# Fitting a Helical Minibinder to a HEPN Domain

A glutamine sits midway along the binding site, between a largely nonpolar patch and a surface rich in arginines. It belongs to the target, a SAV-6107-like HEPN domain-containing protein from Actinomycetes. All structures and binding outcomes described here are computed, not measured.

Target sequence: MQLRSGLRGLLPGRSREDRDLGRGVWRRAHDRFRRAVDRYHQVLEGVPDGVLRDDLEVCGARLAACLDAVRATCGEAQAAWPSEALEVPGGGVDLHRRLSRAGTLAAQAAQAAAMARTGPAPAGSSAGAAAVQRAVSQVERLVSGA

Starting minibinder, 75 residues: DDSDALSSLFRIIYKAFKPIDDFFEHGIDHHGGNDHDYELFYELMDRKDDFQWRLTRALLRLQEEFRRRRRDHDD

Structure prediction before any mutation:
């Protein structure tokens, strides 16, 4: 039972994610991207049925696939350039910049979805999804590694 | 009306944060990976994401409240 340990508040736990991703920059890049994808889906939950919702659901599935790719990439990077702090290992700098840009674009997709959800057009307008679709395409290019 | 105001506010927030994101992206492109400024830019980006989301979530909750009030009124 670990309840008393939780009252001391800072005992380290070694989760599967800690082993695979570390507690440094690769874990942070993964978690930042994951939070953006989670936030996107939270926005999506409030979009009424219609064409906009359908379009945003497709984009959401694409982002979920990108998260799988980001997790794999961060795991490989942690194995190749282990990190347990805020410093990016020199060999991993270009990869970390790419992951950072992907996270920014995923966050922009969530914001574009929020803007579309609150927009003046009924949920049937496909124009509202265009900014989301552009951001997701850019995320896909970054995380594919091509 | 309240719906138009919320929609306008979301557009303002979206547009305001785009150049902030561009600034941080240029910052991390300019600095080396073990540069203290790179670490600072990355930390600030992460905190900016959280702040922007908390604002967005609060406004989405307000929109849902307005929708609920309209449904109750129409019944």
């Amino acid at each position: 039972m670990q309840l008393r340990s939780g009252l001391r508040g800072l005992l380290p736990g070694r989760s599967r994610e800690d082993r695979d991703l570390g507690r440094g920059v690769w874990r942070r890049a993964h978690d930042r991207f994951r939070r953006a994808v989670d936030r996107y889906h939270q926005v999506l939950e409030g979009v009424p049925d219609g064409v906009l919702r359908d379009d945003l659901e497709v984009c959401g599935a694409r982002l979920a696939a990108c998260l799988d790719a980001v997790r794999a990439t961060c795991g490989e990077a942690q194995a190749a350039w282990p990190s347990e702090a805020l410093e990016v290992p020199g060999g991993g700098v270009d990869l970390h910049r790419r992951l950072s840009r992907a996270g920014t674009l995923a966050a922009q997709a969530a914001q574009a979805a929020a803007m579309a959800r609150t927009g003046p057009a009924p949920a049937g307008s496909s124009a509202g999804a265009a900014a989301v679709q552009r951001a997701v395409s850019q995320v896909e290019r970054l995380v594919s590694g091509a | 009306d309240d719906s138009d105001a919320l929609s306008s506010l979301f557009r303002i927030i979206y547009k305001a944060f785009k150049p902030i994101d561009d600034f941080f992206e240029h910052g991390i492109d300019h600095h080396g990976g073990n540069d203290h400024d790179y670490e600072l830019f990355y930390e600030l980006m992460d905190r900016k994401d959280d702040f922007q989301w908390r604002l967005t979530r609060a406004l989405l909750r307000l929109q849902e409240e307005f929708r609920r009030r309209r449904r109750d009124h129409d019944d």

That glutamine, Gln111, meets Tyr14 on the binder's first helix and hydrogen-bonds to Gln52 and Thr56 on its second. Each variant below is made from the working design, the best binder so far, and compared with it. Edited residues always belong to the binder, and the partners they touch belong to the target.

## The arginine surface and the nonpolar patch

The first variant changes glutamate 43 to alanine, removing a carboxylate that forms a salt bridge with target Arg28. The edit is predicted to be neutral and is not kept. Alanine makes no lasting contact, but binder Asp46 also pairs with Arg28, which may make the glutamate dispensable.

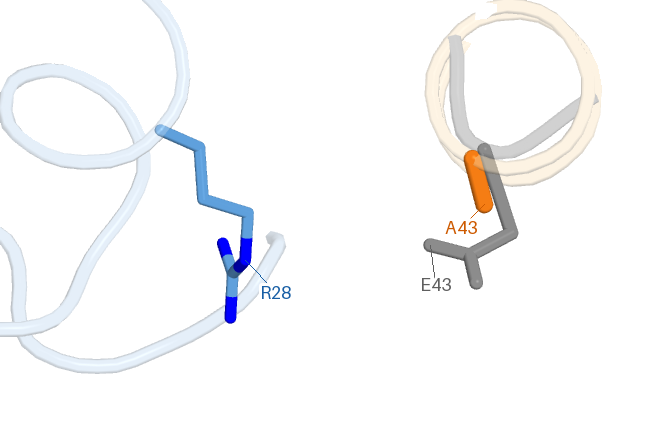
Glutamate 43 to alanine beside Arg28, with the old side chain gray, the new one orange and target residues blue. The close-ups each come from a single predicted structure, whose polar contacts are dashed; a bond that most other predictions lack is treated as absent in the text.

Phenylalanine 10 to lysine replaces a ring resting on Ala114 and Thr118. Predicted affinity falls. Lysine reaches Met115 and Thr118 but leaves Ala114, and binder Glu64 loses its salt bridge to Arg117. This patch probably offers little compensation for stripping water from a charged group.

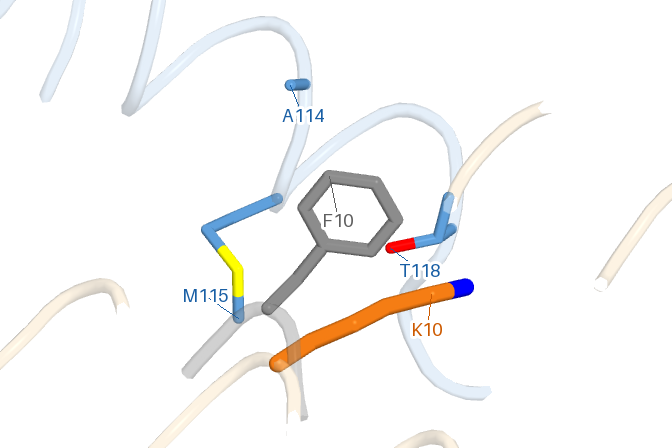
Phenylalanine 10 to lysine, with target Ala114, Met115 and Thr118.

Phenylalanine 10 to methionine replaces the same ring. This edit is predicted to stabilize the complex and enters the working design. Methionine keeps both partners and adds Met115, while the second helix gains contacts with Val43, Pro48 and Arg117. A flexible, uncharged chain may follow this surface more closely than a rigid ring.

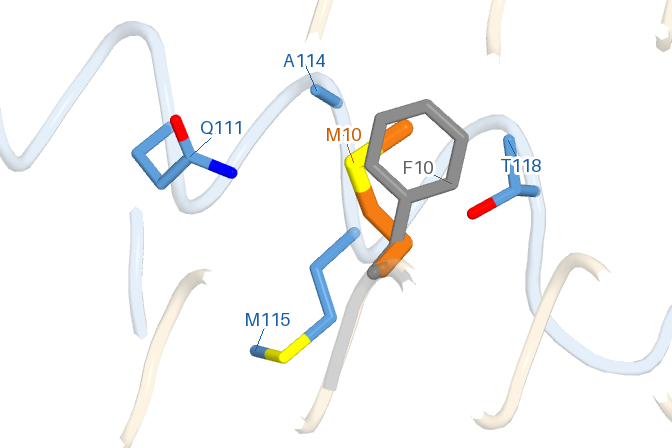
Phenylalanine 10 to methionine, with target Gln111, Ala114, Met115 and Thr118.

## Around the central glutamine and the loop beyond

Phenylalanine 17 to histidine alters a residue with no persistent target contact. The edit is predicted to weaken binding, so phenylalanine stays. Histidine touches Gln111, but binder Ile28, His31 and Tyr38 lose contacts with Arg97, and these distant losses may outweigh the local gain.

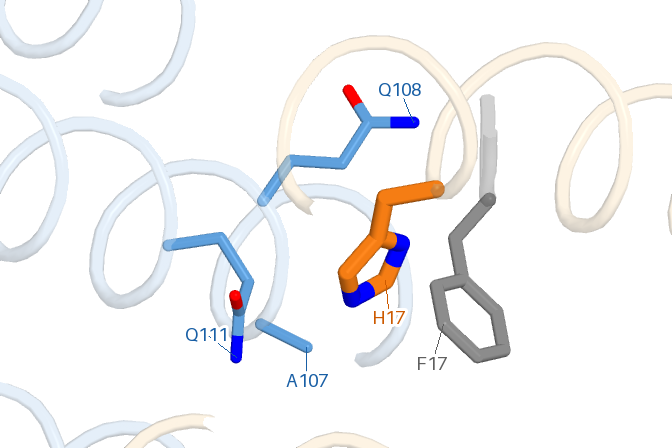
Phenylalanine 17 to histidine, with target Ala107, Gln108 and Gln111.

The next variant combines serine 7 to threonine, aspartate 21 to glutamate, threonine 56 to serine and leucine 60 to methionine. The original serine grazes Thr118 and the following loop, aspartate contacts Thr104 and Gln108, threonine bonds to Gln111, and leucine lies against Val43 and Arg117. Predicted affinity holds steady, and the working design stands. Position 7 gains a hydrogen bond to the Thr118 backbone and methionine adds Ala114, but these conservative edits largely preserve the existing chemistry.

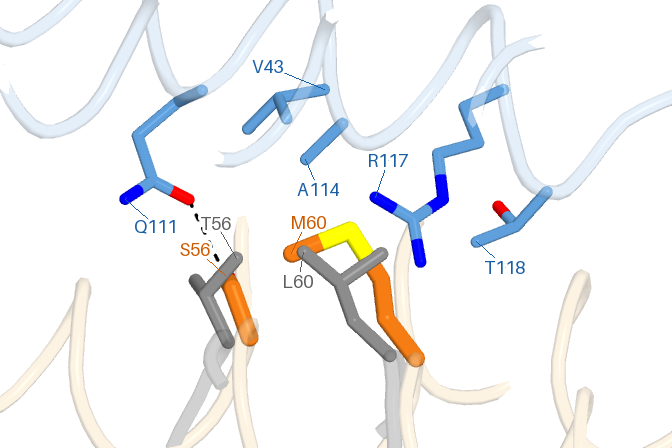
Leucine 60 to methionine and threonine 56 to serine, near target Val43, Gln111, Ala114 and Arg117.

Serine 7 to tyrosine and methionine 10 to phenylalanine, both near Thr118, accompany lysine 18 to tyrosine and isoleucine 28 to histidine. The lysine skims Gln108, and the isoleucine backbone bonds to Arg97. The combination is predicted to be deleterious and is dropped. Both tyrosines find packing partners, yet binder hydrogen bonds to Val88, His96 and Arg97 disappear. Restoring phenylalanine plausibly contributes, given the earlier comparison at position 10.

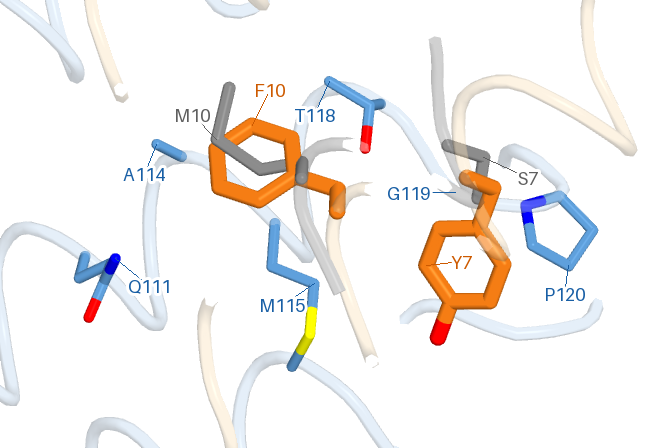
Methionine 10 to phenylalanine and serine 7 to tyrosine, near target Ala114, Met115, Thr118 and Pro120.

## The edges of the interface

Another variant makes serine 3 to isoleucine, glutamate 39 to lysine, tyrosine 42 to phenylalanine and aspartate 49 to glutamate. Beforehand, serine brushes Thr118, glutamate sits beside the like-charged Glu87, tyrosine meets Arg28, His96 and Ser100, and aspartate pairs with Arg32. The set is predicted to be neutral and is left behind. The Arg32 bridge survives and the close approach of like charges ends, though lost backbone bonds to Arg97 may cancel any benefit.

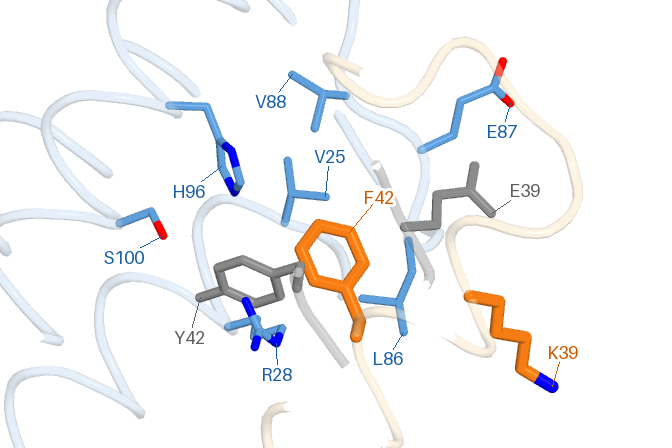
Tyrosine 42 to phenylalanine and glutamate 39 to lysine, near target Arg28, Leu86, Glu87 and His96.

Arginine 11 to isoleucine changes a side chain lying against Met115. Predicted binding is essentially unchanged, so arginine remains. Isoleucine touches the same methionine, suggesting that this contact needs only a hydrocarbon surface.

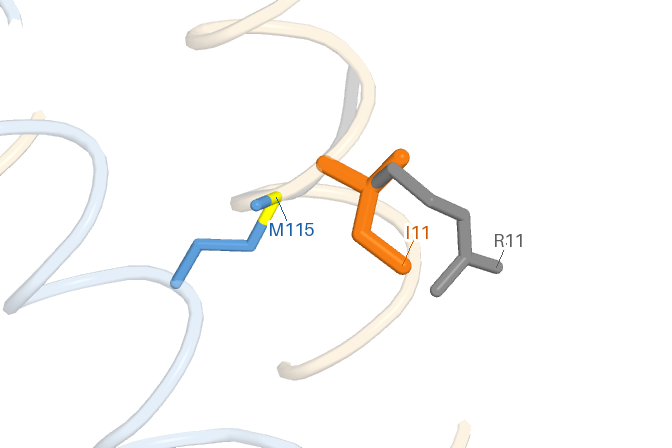
Arginine 11 to isoleucine, beside target Met115.

Lysine 18 to leucine replaces a residue just within reach of Gln108. Predicted affinity stays level, and lysine is retained. Leucine settles against Gln108 and binder Asp29 pairs with Arg97, but other contacts to that arginine vanish, perhaps an even trade.

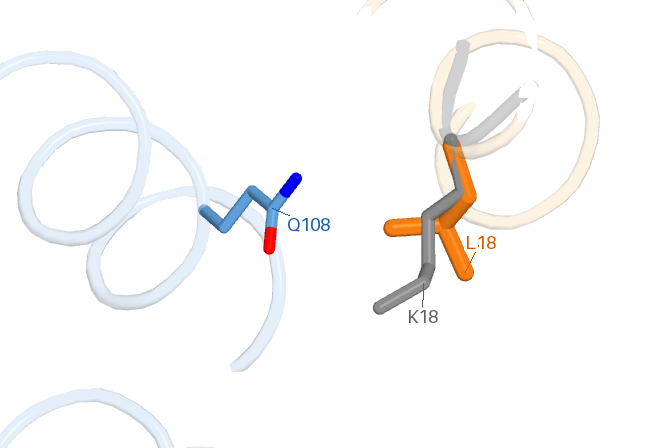
Lysine 18 to leucine, beside target Gln108.

## The surface around target Thr104 and Gln108

Serine 7 to histidine comes with aspartate 21 to threonine, glutamate 25 to tyrosine and glutamine 52 to asparagine. The serine is scarcely engaged, whereas the other three bond to Gln108, Arg101 and Gln111, respectively. The variant is predicted to destabilize the complex and is discarded. Histidine forms hydrogen bonds around Thr118, but the Gln108 bond, the Arg101 salt bridge and the packing of position 52 on Gln111 are lost. Gains at the rim apparently fail to repay those losses.

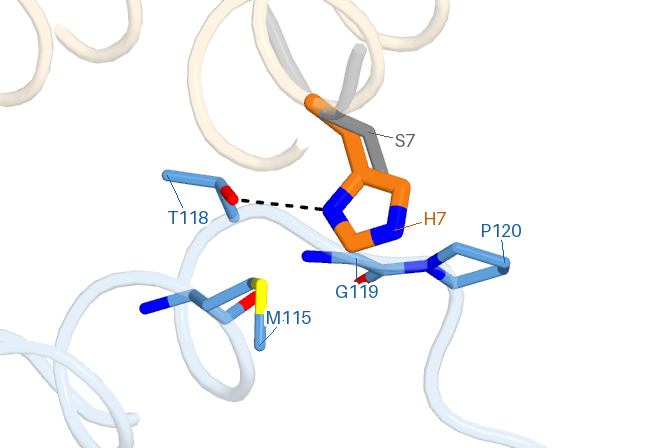
Serine 7 to histidine, with target Met115, Thr118, Gly119 and Pro120.

Phenylalanine 17 to histidine now joins aspartate 21 to serine, tyrosine 38 to leucine and glutamine 63 to histidine. The phenylalanine has no steady partner, aspartate meets Thr104 and Gln108, tyrosine touches Val88, His96 and Arg97, and glutamine bonds to Arg117. Predicted affinity rises, and all four edits pass into the working design.

Binder His17 now hydrogen-bonds to the Thr104 backbone and nestles against Ala107 and Gln108. Serine keeps the Thr104 contact, leucine lies on Leu86 and Glu87, and binder His63 meets Thr118. Because histidine 17 alone is predicted to be deleterious, its role seems to depend on context. The smaller residue one turn away at position 21 may give it room, although no variant isolates that effect.

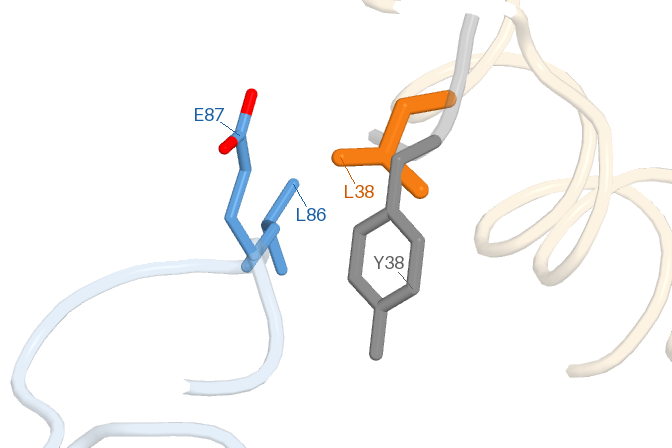
Tyrosine 38 to leucine near target Leu86 and Glu87, with the old binder laid onto the new pose.

## Target Arg28 and Arg32

Aspartate 49 to glutamate lengthens the side chain that pairs with Arg32. The edit is predicted to be neutral and is not adopted. Glutamate preserves the salt bridge and adds packing, so the flexible arginine seems to accept either length.

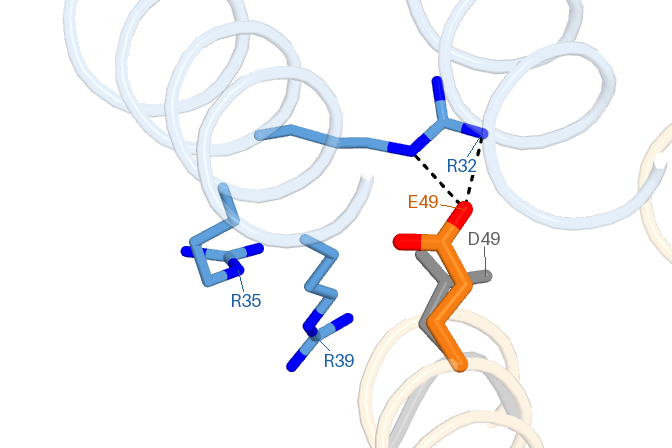
Aspartate 49 to glutamate, with target Arg32, Arg35 and Arg39.

Methionine 45 to glutamine puts an amide where a nonpolar chain leans on Arg32. Little changes in predicted affinity, and methionine stays. Glutamine retains that contact and bonds to Arg28, a gain that may merely replace hydrogen bonds to water.

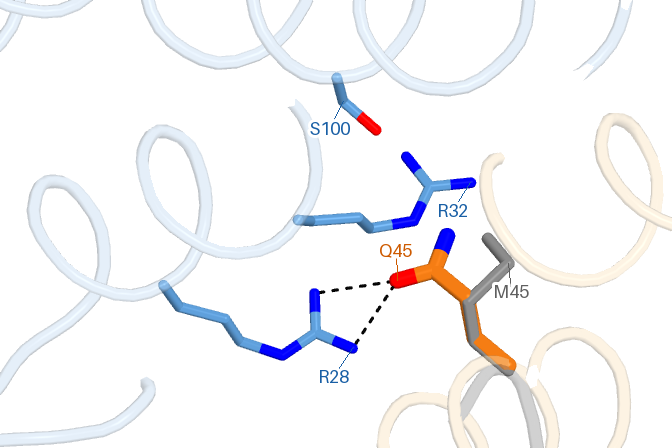
Methionine 45 to glutamine, with target Arg28, Arg32 and Ser100.

The next variant carries leucine 6 to glutamate, serine 7 to glycine, isoleucine 13 to arginine and tyrosine 42 to histidine. Leucine rests on Thr118 with serine nearby, isoleucine touches Gln111, and tyrosine engages Arg28 and Leu86. Predicted affinity falls sharply, and the edits are rejected. Histidine keeps the tyrosine's partners, but positions 6 and 7 disengage, arginine hardly reaches Gln111, and binder Thr56 loses its bond to that glutamine. Placing charges at nonpolar contacts is a likely cause, and glycine may also loosen the helix.

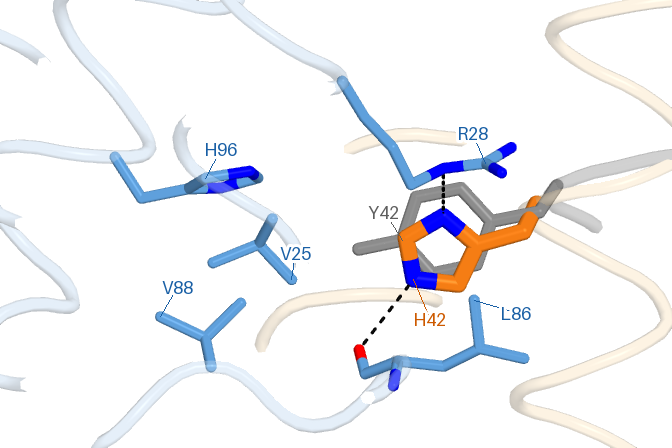
Tyrosine 42 to histidine, near target Arg28, Leu86 and His96.

Tyrosine 42 to phenylalanine, made alone, removes the hydroxyl from a ring that touches Arg28 and bonds to the Leu86 backbone. The predicted effect is neutral, and tyrosine is kept. Phenylalanine fits against Arg28, Leu86 and His96, implying that ring packing is enough here.

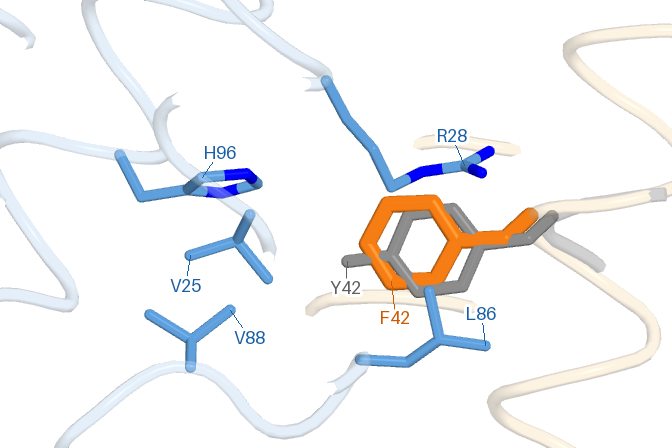
Tyrosine 42 to phenylalanine, near target Arg28, Leu86 and His96.

## The side chains surrounding target Gln111

Histidine 17 to phenylalanine is combined with leucine 38 to arginine, aspartate 49 to asparagine and glutamine 52 to isoleucine. Their existing partners include Thr104, Leu86, Arg32 and Gln111, respectively. The variant is predicted to weaken binding and is set aside. The binder shifts, phenylalanine finds no steady contact, and the new arginine approaches the like-charged Arg97. The Arg32 salt bridge and hydrogen bonds to Thr104 and Gln111 also disappear, so several edits could share the cost.

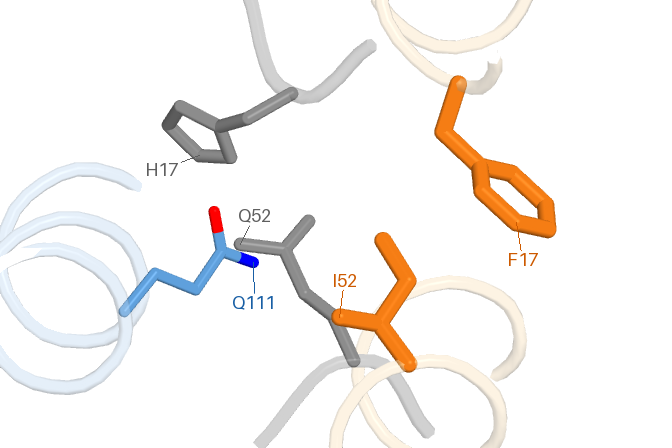
Histidine 17 to phenylalanine and glutamine 52 to isoleucine near target Gln111, with the old binder laid onto the new pose.

Serine 7 to leucine accompanies isoleucine 13 to histidine, tyrosine 14 to leucine and leucine 60 to tryptophan. The serine skirts Thr118, isoleucine meets Gln111, tyrosine spans Gln108, Gln111, Ala112, Met115 and Ala131, and leucine covers Ala114 and Arg117. The set is predicted to destabilize the complex greatly, so the working design stands. The new histidine bonds to Gln111, but position 14 retains only Gln111 and Ala112, and binder His17 loses its bond to Thr104. Removing the broad tyrosine ring probably matters, and the bulky tryptophan may displace its neighbors.

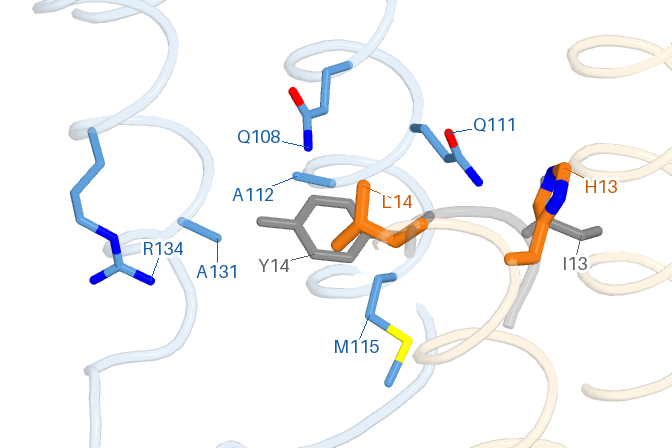
Tyrosine 14 to leucine and isoleucine 13 to histidine, near target Gln108, Gln111, Ala112, Met115 and Ala131.

## The whole interface

The best design carries phenylalanine 10 to methionine, phenylalanine 17 to histidine, aspartate 21 to serine, tyrosine 38 to leucine and glutamine 63 to histidine. Its predicted binding is far stronger than that of the starting design, and its interface is modelled with confidence.

Final sequence: DDSDALSSLMRIIYKAHKPISDFFEHGIDHHGGNDHDLELFYELMDRKDDFQWRLTRALLRLHEEFRRRRRDHDD

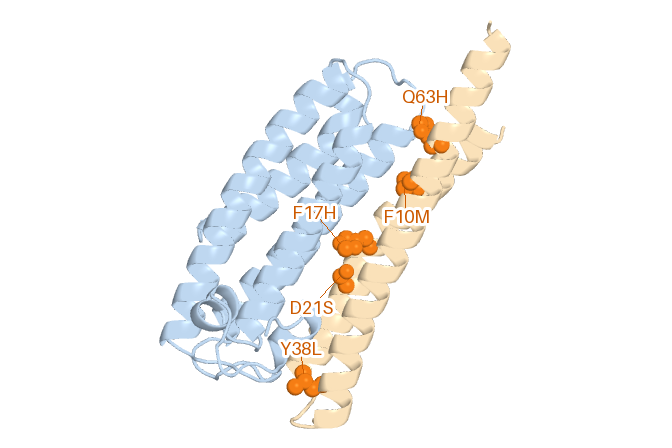
The final complex, with the target pale blue, the binder pale orange and side chains that differ from the start as orange spheres.

On the binder's first helix, the predictions favor methionine at position 10 against target Ala114 and Met115. Evidence from combined edits also supports nonpolar residues at 6 and 13, a broad aromatic ring at 14, and histidine at 17 when accompanied by binder Ser21, Leu38 and His63.

On the second helix, the favored design offers hydrogen bonds to target Gln111 from positions 52 and 56, acids at 46, 49 and 64 for target Arg28, Arg32 and Arg117, and aromatic rings at 42 and 53, the latter untested by any edit. Positions 11, 18, 43 and 45 tolerate the single edits tried. The predictions disfavor charges at positions 6, 10 and 13, and they disfavor trading central hydrogen bonds and salt bridges for extra contacts at the rim.